# Fitting a nanobody to a pyridoxamine 5'-phosphate oxidase family domain

A protein surface that mixes charged, polar and aromatic groups poses an awkward chemical problem. A binder must cover the hydrophobic parts while offering partners to the polar groups it takes out of water. The site considered here, on a pyridoxamine 5'-phosphate oxidase N-terminal domain-containing protein from Actinomycetes, is such a surface. Its strands and loops present a phenylalanine, several threonines, and an arginine among acidic residues.

Target sequence: MTAPEELRAAKYVLLTTFRRDGSAVSTPVWILPAPGDELAIWTGEDTGKIKRIRRDNRVTLAPCTVRGRVLGETVEATARIGSREQTHWAARRILRKYGLIGLSVLAGSLLKNRRLGGVAVFLTL

Starting nanobody (VHH, 115 residues): QLQLVESGGGLVQAGGSMRLSCAASRNTNGYTVGWHRQAPGKQRELVAKIFRAVTNYADSVKGRFTISRDNTKNTVYLQMNSLKVEDTAVYYCAAREFLGRPYYWGQGTQVTVSS

In silico complex, binder last:
Amino acid sequence: MTAPEELRAAKYVLLTTFRRDGSAVSTPVWILPAPGDELAIWTGEDTGKIKRIRRDNRVTLAPCTVRGRVLGETVEATARIGSREQTHWAARRILRKYGLIGLSVLAGSLLKNRRLGGVAVFLTL
Amino acid sequence: QLQLVESGGGLVQAGGSMRLSCAASRNTNGYTVGWHRQAPGKQRELVAKIFRAVTNYADSVKGRFTISRDNTKNTVYLQMNSLKVEDTAVYYCAAREFLGRPYYWGQGTQVTVSS
């Protein structure tokens, strides 16, 4: 199985973004397959990872456990911030892939933000 | 053009330690730098790689090998501990730009682990 295939099949990937000084910030995230052989995540819109991606779109991905222990090869990717419509697409895919757990995460976002919050991030390998 | 020169290889007894160095002709901060090895009759394989603060290791060397970088010396190191006979290979330093295609390769350094 190639590294992109392993990432596409994973439940969690460790997304690493970089501070201005080059230091790494790593977060386990749910991963989604996306059209055109891209990958996608749904994440909070005012997080540090979004700020770091806007400044420097170079990121790395690795399959991981929910706690972030790396399970496979680290792969380079570029990240782009998705539109509002693409964010809603990502939320629907979370429900499809993760069922009731996905519903609880999305319901929590709706309660906190009084709307579906978050932002989709698309990853090209 | 980036040039890479490996050093530090040689003969070592099983269980021993050795540190390889890869000196680059300029700063490699925007590069992924890796160590690969090729044992006789086998395909070249990635051993470890580093991009900024992110490292990745082959399963066969996890816990025994450590890759690190000293940007003030433009040098990437591979610290090899608890060496085994199966670690015997020619070790190559390689670098490429992030998502880039051209690899820059060193000429290699022989590591021989005796029982």
């Amino acid at each position: 199985m190639t590294a992109p295939e392993e990432l596409r099949a994973a439940k969690y990937v460790l997304l690493t973004t970089f501070r201005r000084d080059g230091s790494a910030v790593s977060t386990p995230v749910w991963i989604l397959p996306a059209p055109g052989d891209e990958l996608a995540i749904w994440t909070g819109e005012d997080t540090g990872k979004i700020k770091r991606i806007r400044r420097d779109n170079r990121v790395t991905l690795a399959p991981c456990t929910v706690r972030g222990r790396v399970l496979g090869e680290t792969v380079e990717a570029t990240a782009r911030i998705g539109s509002r419509e693409q964010t809603h697409w990502a939320a629907r895919r979370i429900l499809r892939k993760y069922g009731l757990i996905g519903l609880s995460v999305l319901a929590g976002s709706l309660l906190k933000n009084r709307r579906l919050g978050g932002v989709a991030v698309f990853l090209t390998l | 053009q980036l040039q890479l020169v490996e050093s530090g290889g040689g003969l070592v007894q099983a269980g021993g330690s050795m540190r390889l160095s890869c000196a680059a002709s300029r700063n490699t901060n925007g590069y992924t730098v890796g160590w690969h090895r090729q044992a006789p009759g086998k395909q070249r394989e990635l051993v470890a790689k580093i991009f900024r603060a992110v490292t990745n290791y082959a399963d066969s060397v996890k816990g025994r090998f450590t890759i690190s970088r000293d940007n003030t010396k433009n040098t990437v190191y591979l610290q090899m501990n608890s060496l085994k006979v199966e670690d015997t290979a020619v070790y190559y330093c390689a670098a490429r730009e992030f998502l880039g295609r051209p690899y820059y390769w060193g000429q290699g350094t022989q590591v021989t682990v005796s029982s």

All structures and binding outcomes described here are computational estimates, and none has been measured. Residues are numbered sequentially along each chain, without an antibody numbering scheme. Every change is made in the binder, and each candidate is compared with its parent, the best design up to that point.

1. The predicted effect of p.Arg52Pro on affinity is strongly detrimental. In the parent, Arg52 of CDR2 lies against target Phe18 and forms a salt bridge with target Asp56, although it also sits near the positive charge of target Arg58. The proline variant cannot be placed reliably on the target. Proline removes the possible repulsion, but it also gives up the salt bridge and constrains the backbone, which probably costs much more.

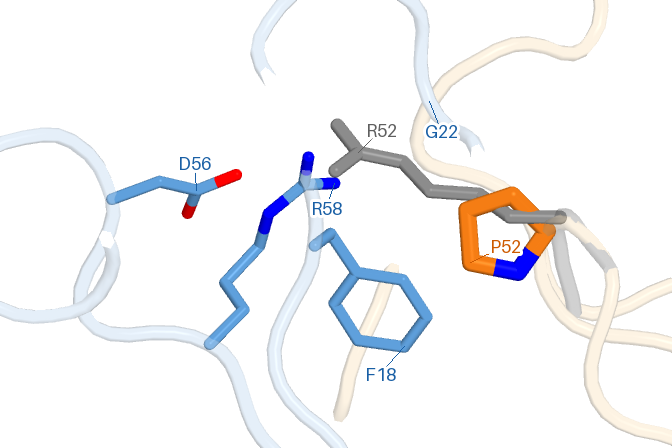
The p.Arg52Pro change, with the old side chain gray, the new one orange, and target Phe18, Gly22, Asp56 and Arg58 blue. Dashes in these pictures mark polar contacts in a single prediction; the text goes by what most predictions agree on, which may be fewer bonds.

2. Within the binder's CDR2, p.Phe51Arg greatly decreases predicted affinity for the target. Phe51 rests against target Phe18, and with arginine in its place no dependable binding arrangement emerges. A flexible, charged side chain is presumably a poor substitute where aromatic rings shield each other from water.

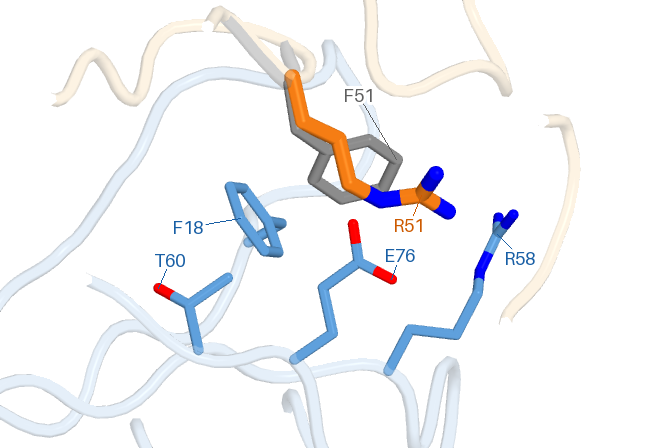
The p.Phe51Arg variant laid onto the parent's pose, with target Phe18, Arg58, Thr60 and Glu76.

3. With p.Glu97Leu, the binder is expected to hold the target more loosely. Glu97, in CDR3, only grazes target Glu76, so exchanging it for a neutral residue might seem harmless. Yet the position of the leucine variant on the target is uncertain, and the contacts do not explain the loss.

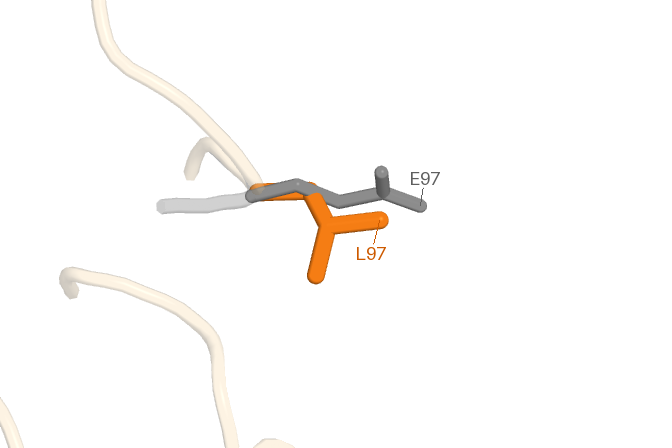
The p.Glu97Leu variant laid onto the parent's pose, with no target residue near enough to draw.

4. Introduce p.Arg96Tyr and the result is a steep decline in modelled binding. Arg96 of CDR3 makes a salt bridge with target Glu76. Tyrosine can donate a hydrogen bond but carries no positive charge, and the variant yields no convincing complex. Loss of the ion pair is a likely cause, though the bulky ring could also contribute.

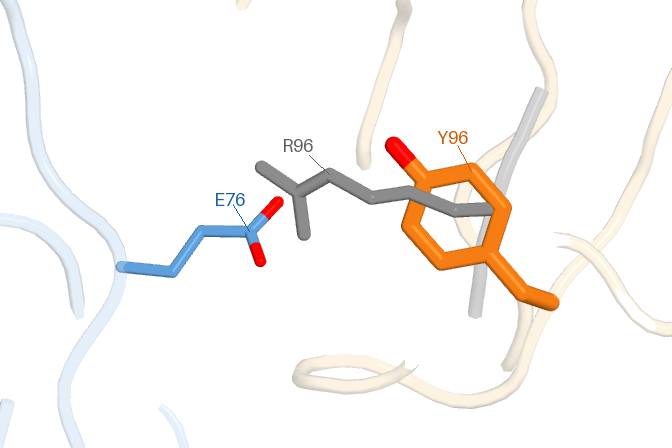
The p.Arg96Tyr change beside target Glu76.

5. The predicted grip of the p.Arg96Gln variant loosens sharply. Glutamine is polar and flexible, a milder replacement than tyrosine, but it too is unable to form the salt bridge with target Glu76, and the binding mode is again unresolved. Similar results from such different neutral residues suggest that this position needs the charge, and perhaps the reach, of arginine.

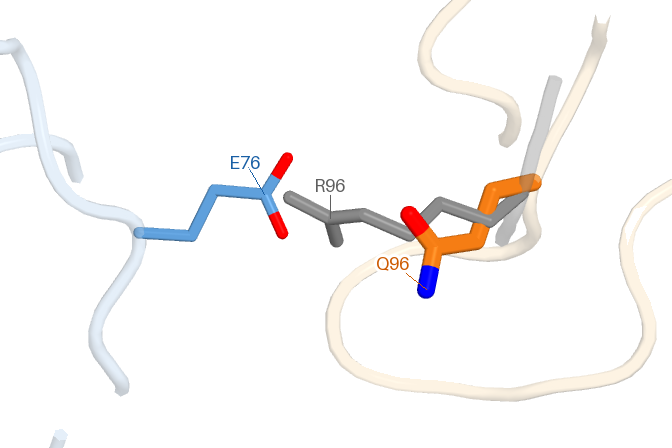
The p.Arg96Gln change beside target Glu76.

6. The computed effect of p.Phe51His on affinity is severely detrimental. Histidine keeps a flat ring where the parent meets target Phe18, yet the variant finds no well-defined position. Imidazole is smaller and much more polar than a phenyl ring, so aromatic character alone appears insufficient.

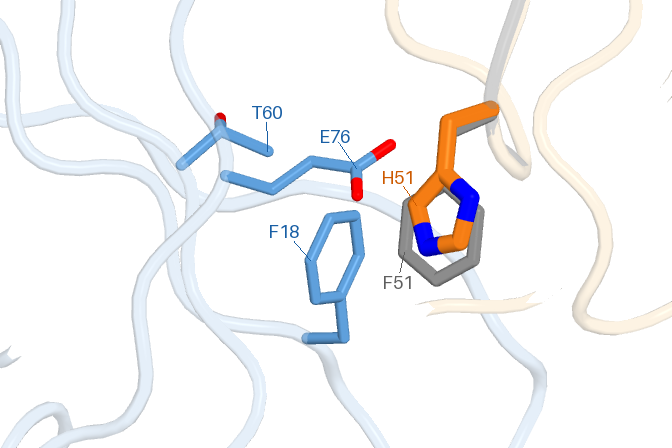
The p.Phe51His variant laid onto the parent's pose, with target Phe18, Thr60 and Glu76.

7. At the same binder position, p.Phe51Leu decreases predicted affinity. No reliable model shows whether leucine retains the contact with target Phe18, but the penalty is smaller than with arginine or histidine. Taken together, these candidates suggest that hydrophobicity supplies part of what Phe51 offers, and that the size and shape of its ring supply more.

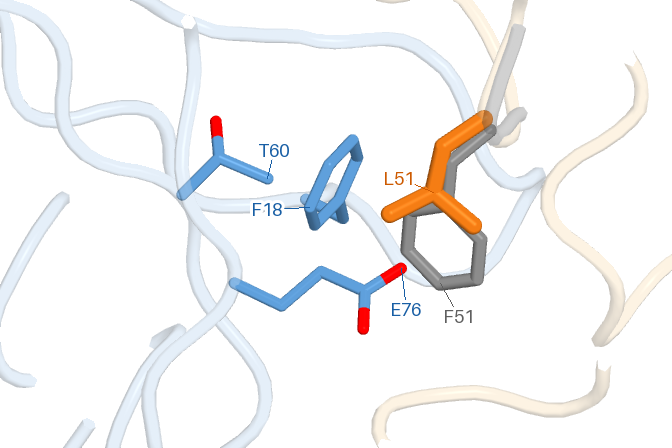
The p.Phe51Leu change among target Phe18, Thr60 and Glu76.

8. As for p.Thr32Ala, this binder is predicted to attach more loosely. Thr32 of CDR1 is hydrogen bonded to target Glu76, the same carboxylate that binder Arg96 engages. Alanine has no hydroxyl to offer, and the variant's placement is doubtful. Even a small polar partner for this glutamate seems worth keeping.

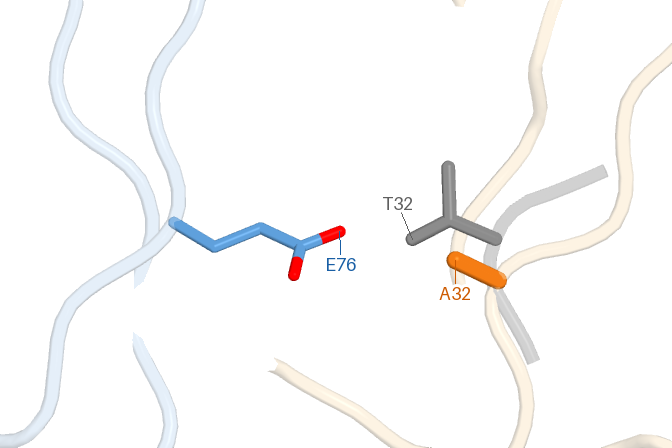
The p.Thr32Ala change beside target Glu76.

9. Introducing p.Phe98Pro brings a decline in computed binding. In the parent, Phe98 of CDR3 lies across target Arg58, Glu76 and Ala77, whereas the proline variant gives no trustworthy interface. Proline both removes the aromatic surface and restricts the loop, and this candidate cannot separate the two effects. The starting design remains the parent.

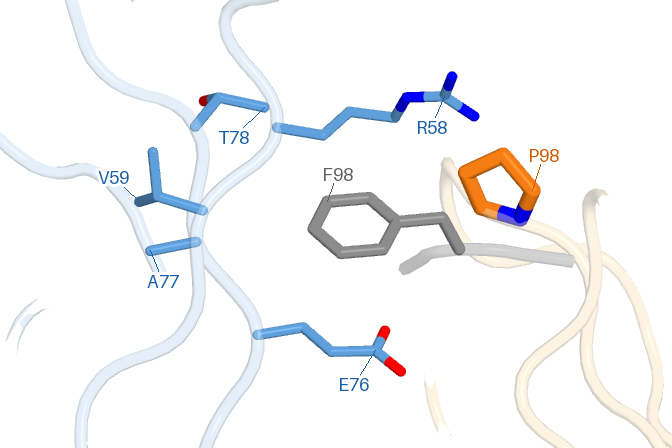
The p.Phe98Pro variant laid onto the parent's pose, with target Arg58, Val59, Glu76, Ala77 and Thr78.

10. The modelled grip of the p.Gly30Asn variant on the target tightens. Gly30, in CDR1, scarcely reaches target Arg58, but asparagine forms a hydrogen bond with it. An amide oxygen is a good acceptor for a guanidinium group, which plausibly accounts for the gain. This candidate becomes the parent.

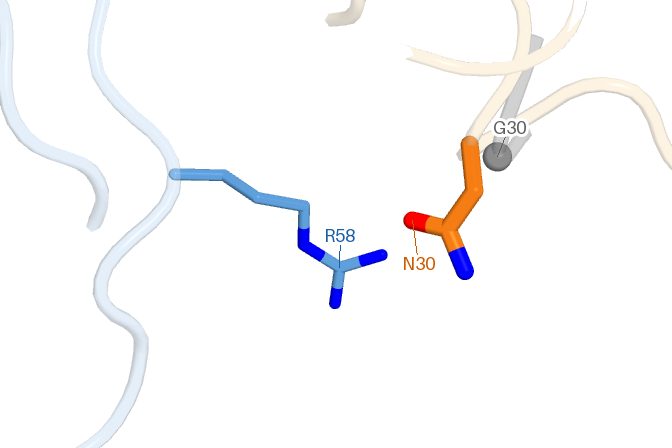
The p.Gly30Asn change beside target Arg58.

11. The expected effect of p.Asn56Gln on affinity is beneficial. Asn56 of CDR2 sits against target Glu73 and Thr74. Glutamine preserves that packing and adds hydrogen bonds to the target backbone at Gly72 and Thr74, as well as to the Thr74 side chain. The extra methylene apparently brings the same amide group within bonding distance of the loop. Gln56 is carried forward together with Asn30.

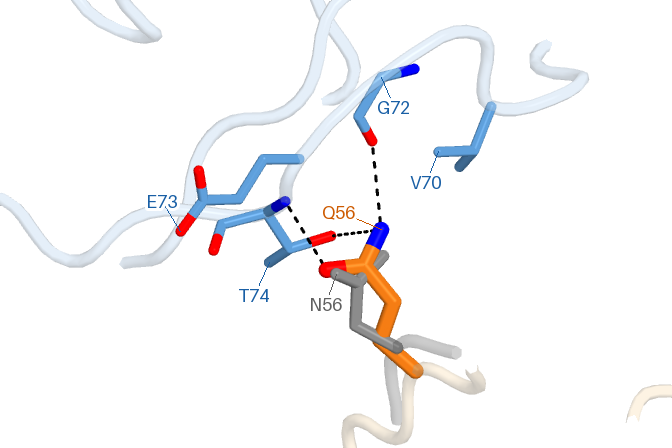
The p.Asn56Gln change along target Val70, Gly72, Glu73 and Thr74.

12. Within the binder, the pair p.Val54Gln and p.Glu97Arg greatly decreases predicted affinity. Val54 of CDR2 touches target Thr16 and Phe18. Glutamine keeps these contacts, extends to target Thr60, and hydrogen bonds to both threonines, while binder Arg52 and Ala53 gain contacts with target Gly22. Arg97, like the glutamate before it, only brushes target Glu76. The added contacts do not explain the outcome. Burying an amide beside an aromatic ring may be costly, but neither change is tested alone, and neither is kept.

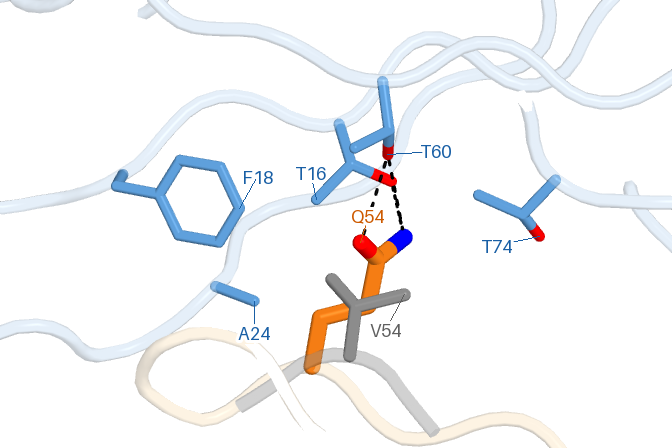
The p.Val54Gln change among target Thr16, Phe18, Ala24, Thr60 and Thr74.

13. With the reversion p.Asn30Gly, the binder is predicted to hold the target far more loosely. The hydrogen bond to target Arg58 gives way to a glancing contact. This supports the reading of candidate 10 and indicates that Asn30 still matters once Gln56 is present. Glycine may also leave CDR1 more flexible, making it costlier to fix in place.

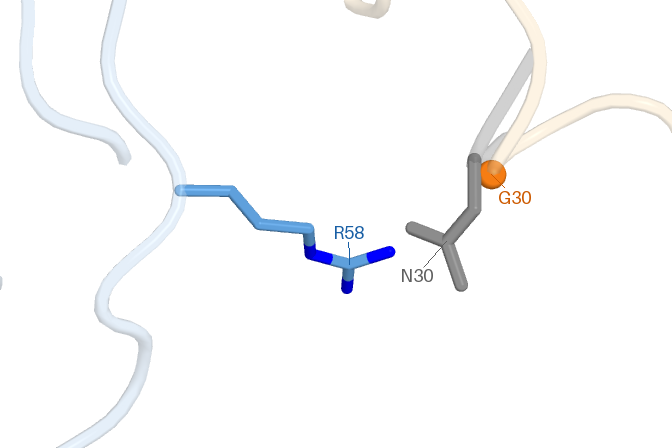
The p.Asn30Gly change beside target Arg58.

14. Introduce p.Gln56His and modelled binding declines. Histidine still leans on target Glu73, but it loses the packing against target Thr74 and the hydrogen bonds to that residue and Gly72. Its rigid ring probably cannot place donor and acceptor atoms where the glutamine amide does. As the comparison with asparagine also suggests, polarity helps here only with suitable reach and geometry.

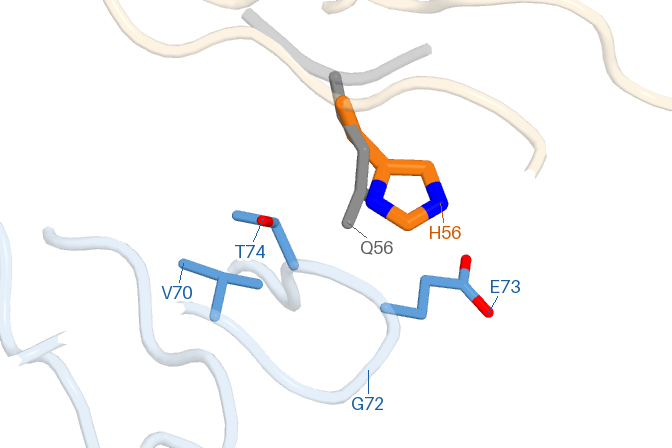
The p.Gln56His change along target Val70, Gly72, Glu73 and Thr74.

15. In the variant carrying p.Glu97Lys and p.Phe98Met, the predicted grip tightens. Lys97 makes a hydrogen bond through its backbone to target Arg58. Met98 gives up the phenylalanine's packing and only skims target Glu76 and Leu125. Elsewhere, binder Phe51 gains packing against target Arg58 and Glu76, and binder Asn30 now bonds to Arg58 through its backbone instead of its side chain. Binder Arg52 is no longer close to that like charge, and binder Leu99 loses its packing against Glu76. The benefit may come from this wider resettling, or from more positive charge near an acidic surface, and it cannot be assigned to either change alone. Both pass into the new parent.

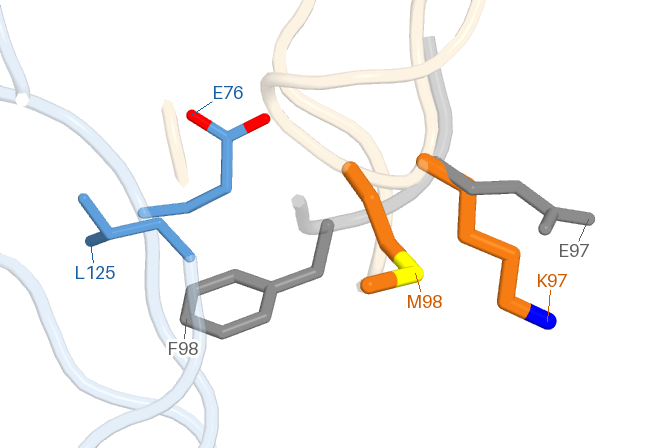
The p.Phe98Met and p.Glu97Lys changes, with the old binder laid onto the new pose beside target Glu76 and Leu125.

16. The joint effect of p.Lys49Leu and p.Val54Tyr on computed affinity is strongly detrimental. Lys49 of CDR2 forms a salt bridge with target Glu73 and a hydrogen bond to the backbone of target Thr74, whereas leucine merely rests against Thr74. Tyr54 keeps valine's contacts with target Thr16 and Phe18, but trades Thr60 for packing and a hydrogen bond at Thr74. Binder Gln56 loses its packing, Leu99 loses its backbone bond to target Glu76, and Arg52 again approaches target Arg58. New contacts from binder Ala53 to target Ser23 and from binder Arg96 to target Glu73 do not compensate. The missing amine, the larger ring, or both may displace the binder, and the parent is retained.

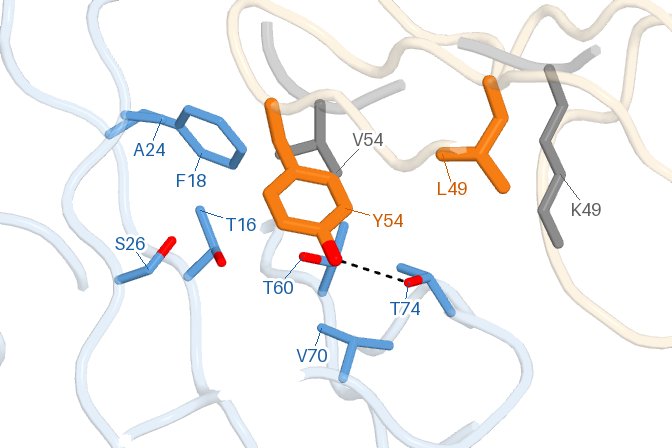
The p.Val54Tyr and p.Lys49Leu changes among target residues including Thr16, Phe18, Thr60 and Thr74.

17. Within the binder's CDR3, p.Leu99Phe leaves predicted affinity essentially unaltered. Leu99 nestles against target Pro4, Val75 and Leu125, while its backbone hydrogen bonds to target Glu76. Phenylalanine preserves all of this and also reaches target Ala3. Leucine seems to cover this hydrophobic patch adequately already, and it stays.

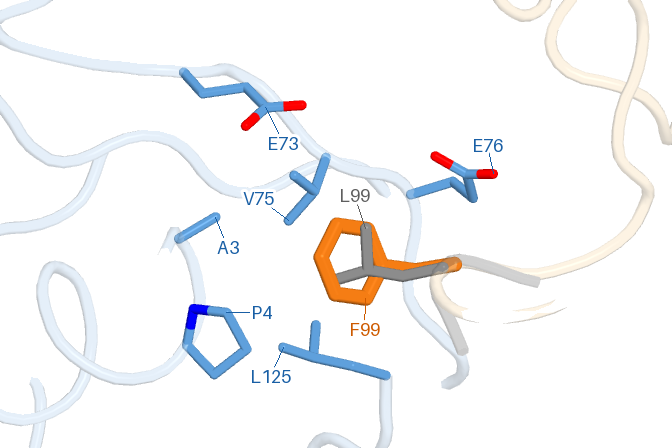
The p.Leu99Phe change among target Ala3, Pro4, Glu73, Val75, Glu76 and Leu125.

The best design overall is candidate 15, which carries p.Gly30Asn, p.Asn56Gln, p.Glu97Lys and p.Phe98Met. It is predicted to bind far better than the starting nanobody, and its interface is modelled with confidence.

Final sequence: QLQLVESGGGLVQAGGSMRLSCAASRNTNNYTVGWHRQAPGKQRELVAKIFRAVTQYADSVKGRFTISRDNTKNTVYLQMNSLKVEDTAVYYCAARKMLGRPYYWGQGTQVTVSS

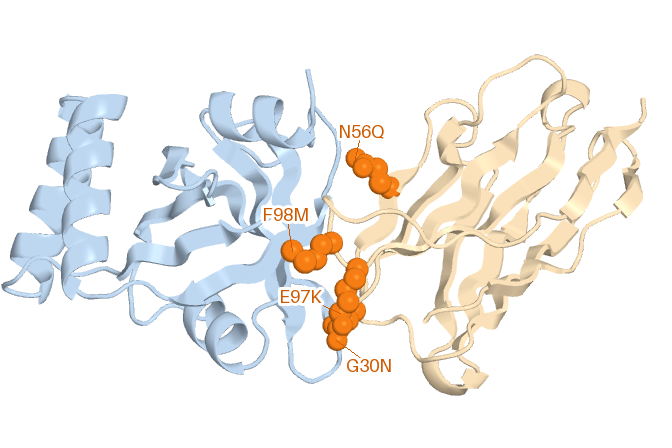
The whole final complex, with the target pale blue, the binder pale orange, and the side chains that differ from the start as orange spheres.

For this target, the predictions favor a binder that combines hydrophobic packing with closely fitted polar partners. Target Phe18 is covered by binder Phe51, Arg52 and Val54, with phenylalanine preferred at position 51 over every alternative tried. The target patch of Pro4, Val75 and Leu125 accepts either leucine or phenylalanine at binder position 99.

On the polar side, the favored design pairs binder Arg96, Arg52 and Lys49 with target Glu76, Asp56 and Glu73, respectively, and supports Glu76 further with the hydroxyl of binder Thr32. Amides suit two other binder positions: asparagine at 30, beside target Arg58, and glutamine at 56, long enough to bond to the target loop from Gly72 to Thr74. Binder Lys97 and Met98 are supported only as a pair.

The predictions argue against neutral replacements for binder Arg96, polar side chains at 51, proline at 52 or 98, leucine at 97, histidine at 56, and removal of the polar groups at 30 or 32. Keeping Lys49 and a compact Val54 is prudent, although neither is tested in isolation. Extra contacts are no assurance of better predicted binding, so each change is best judged by what it does to the whole interface.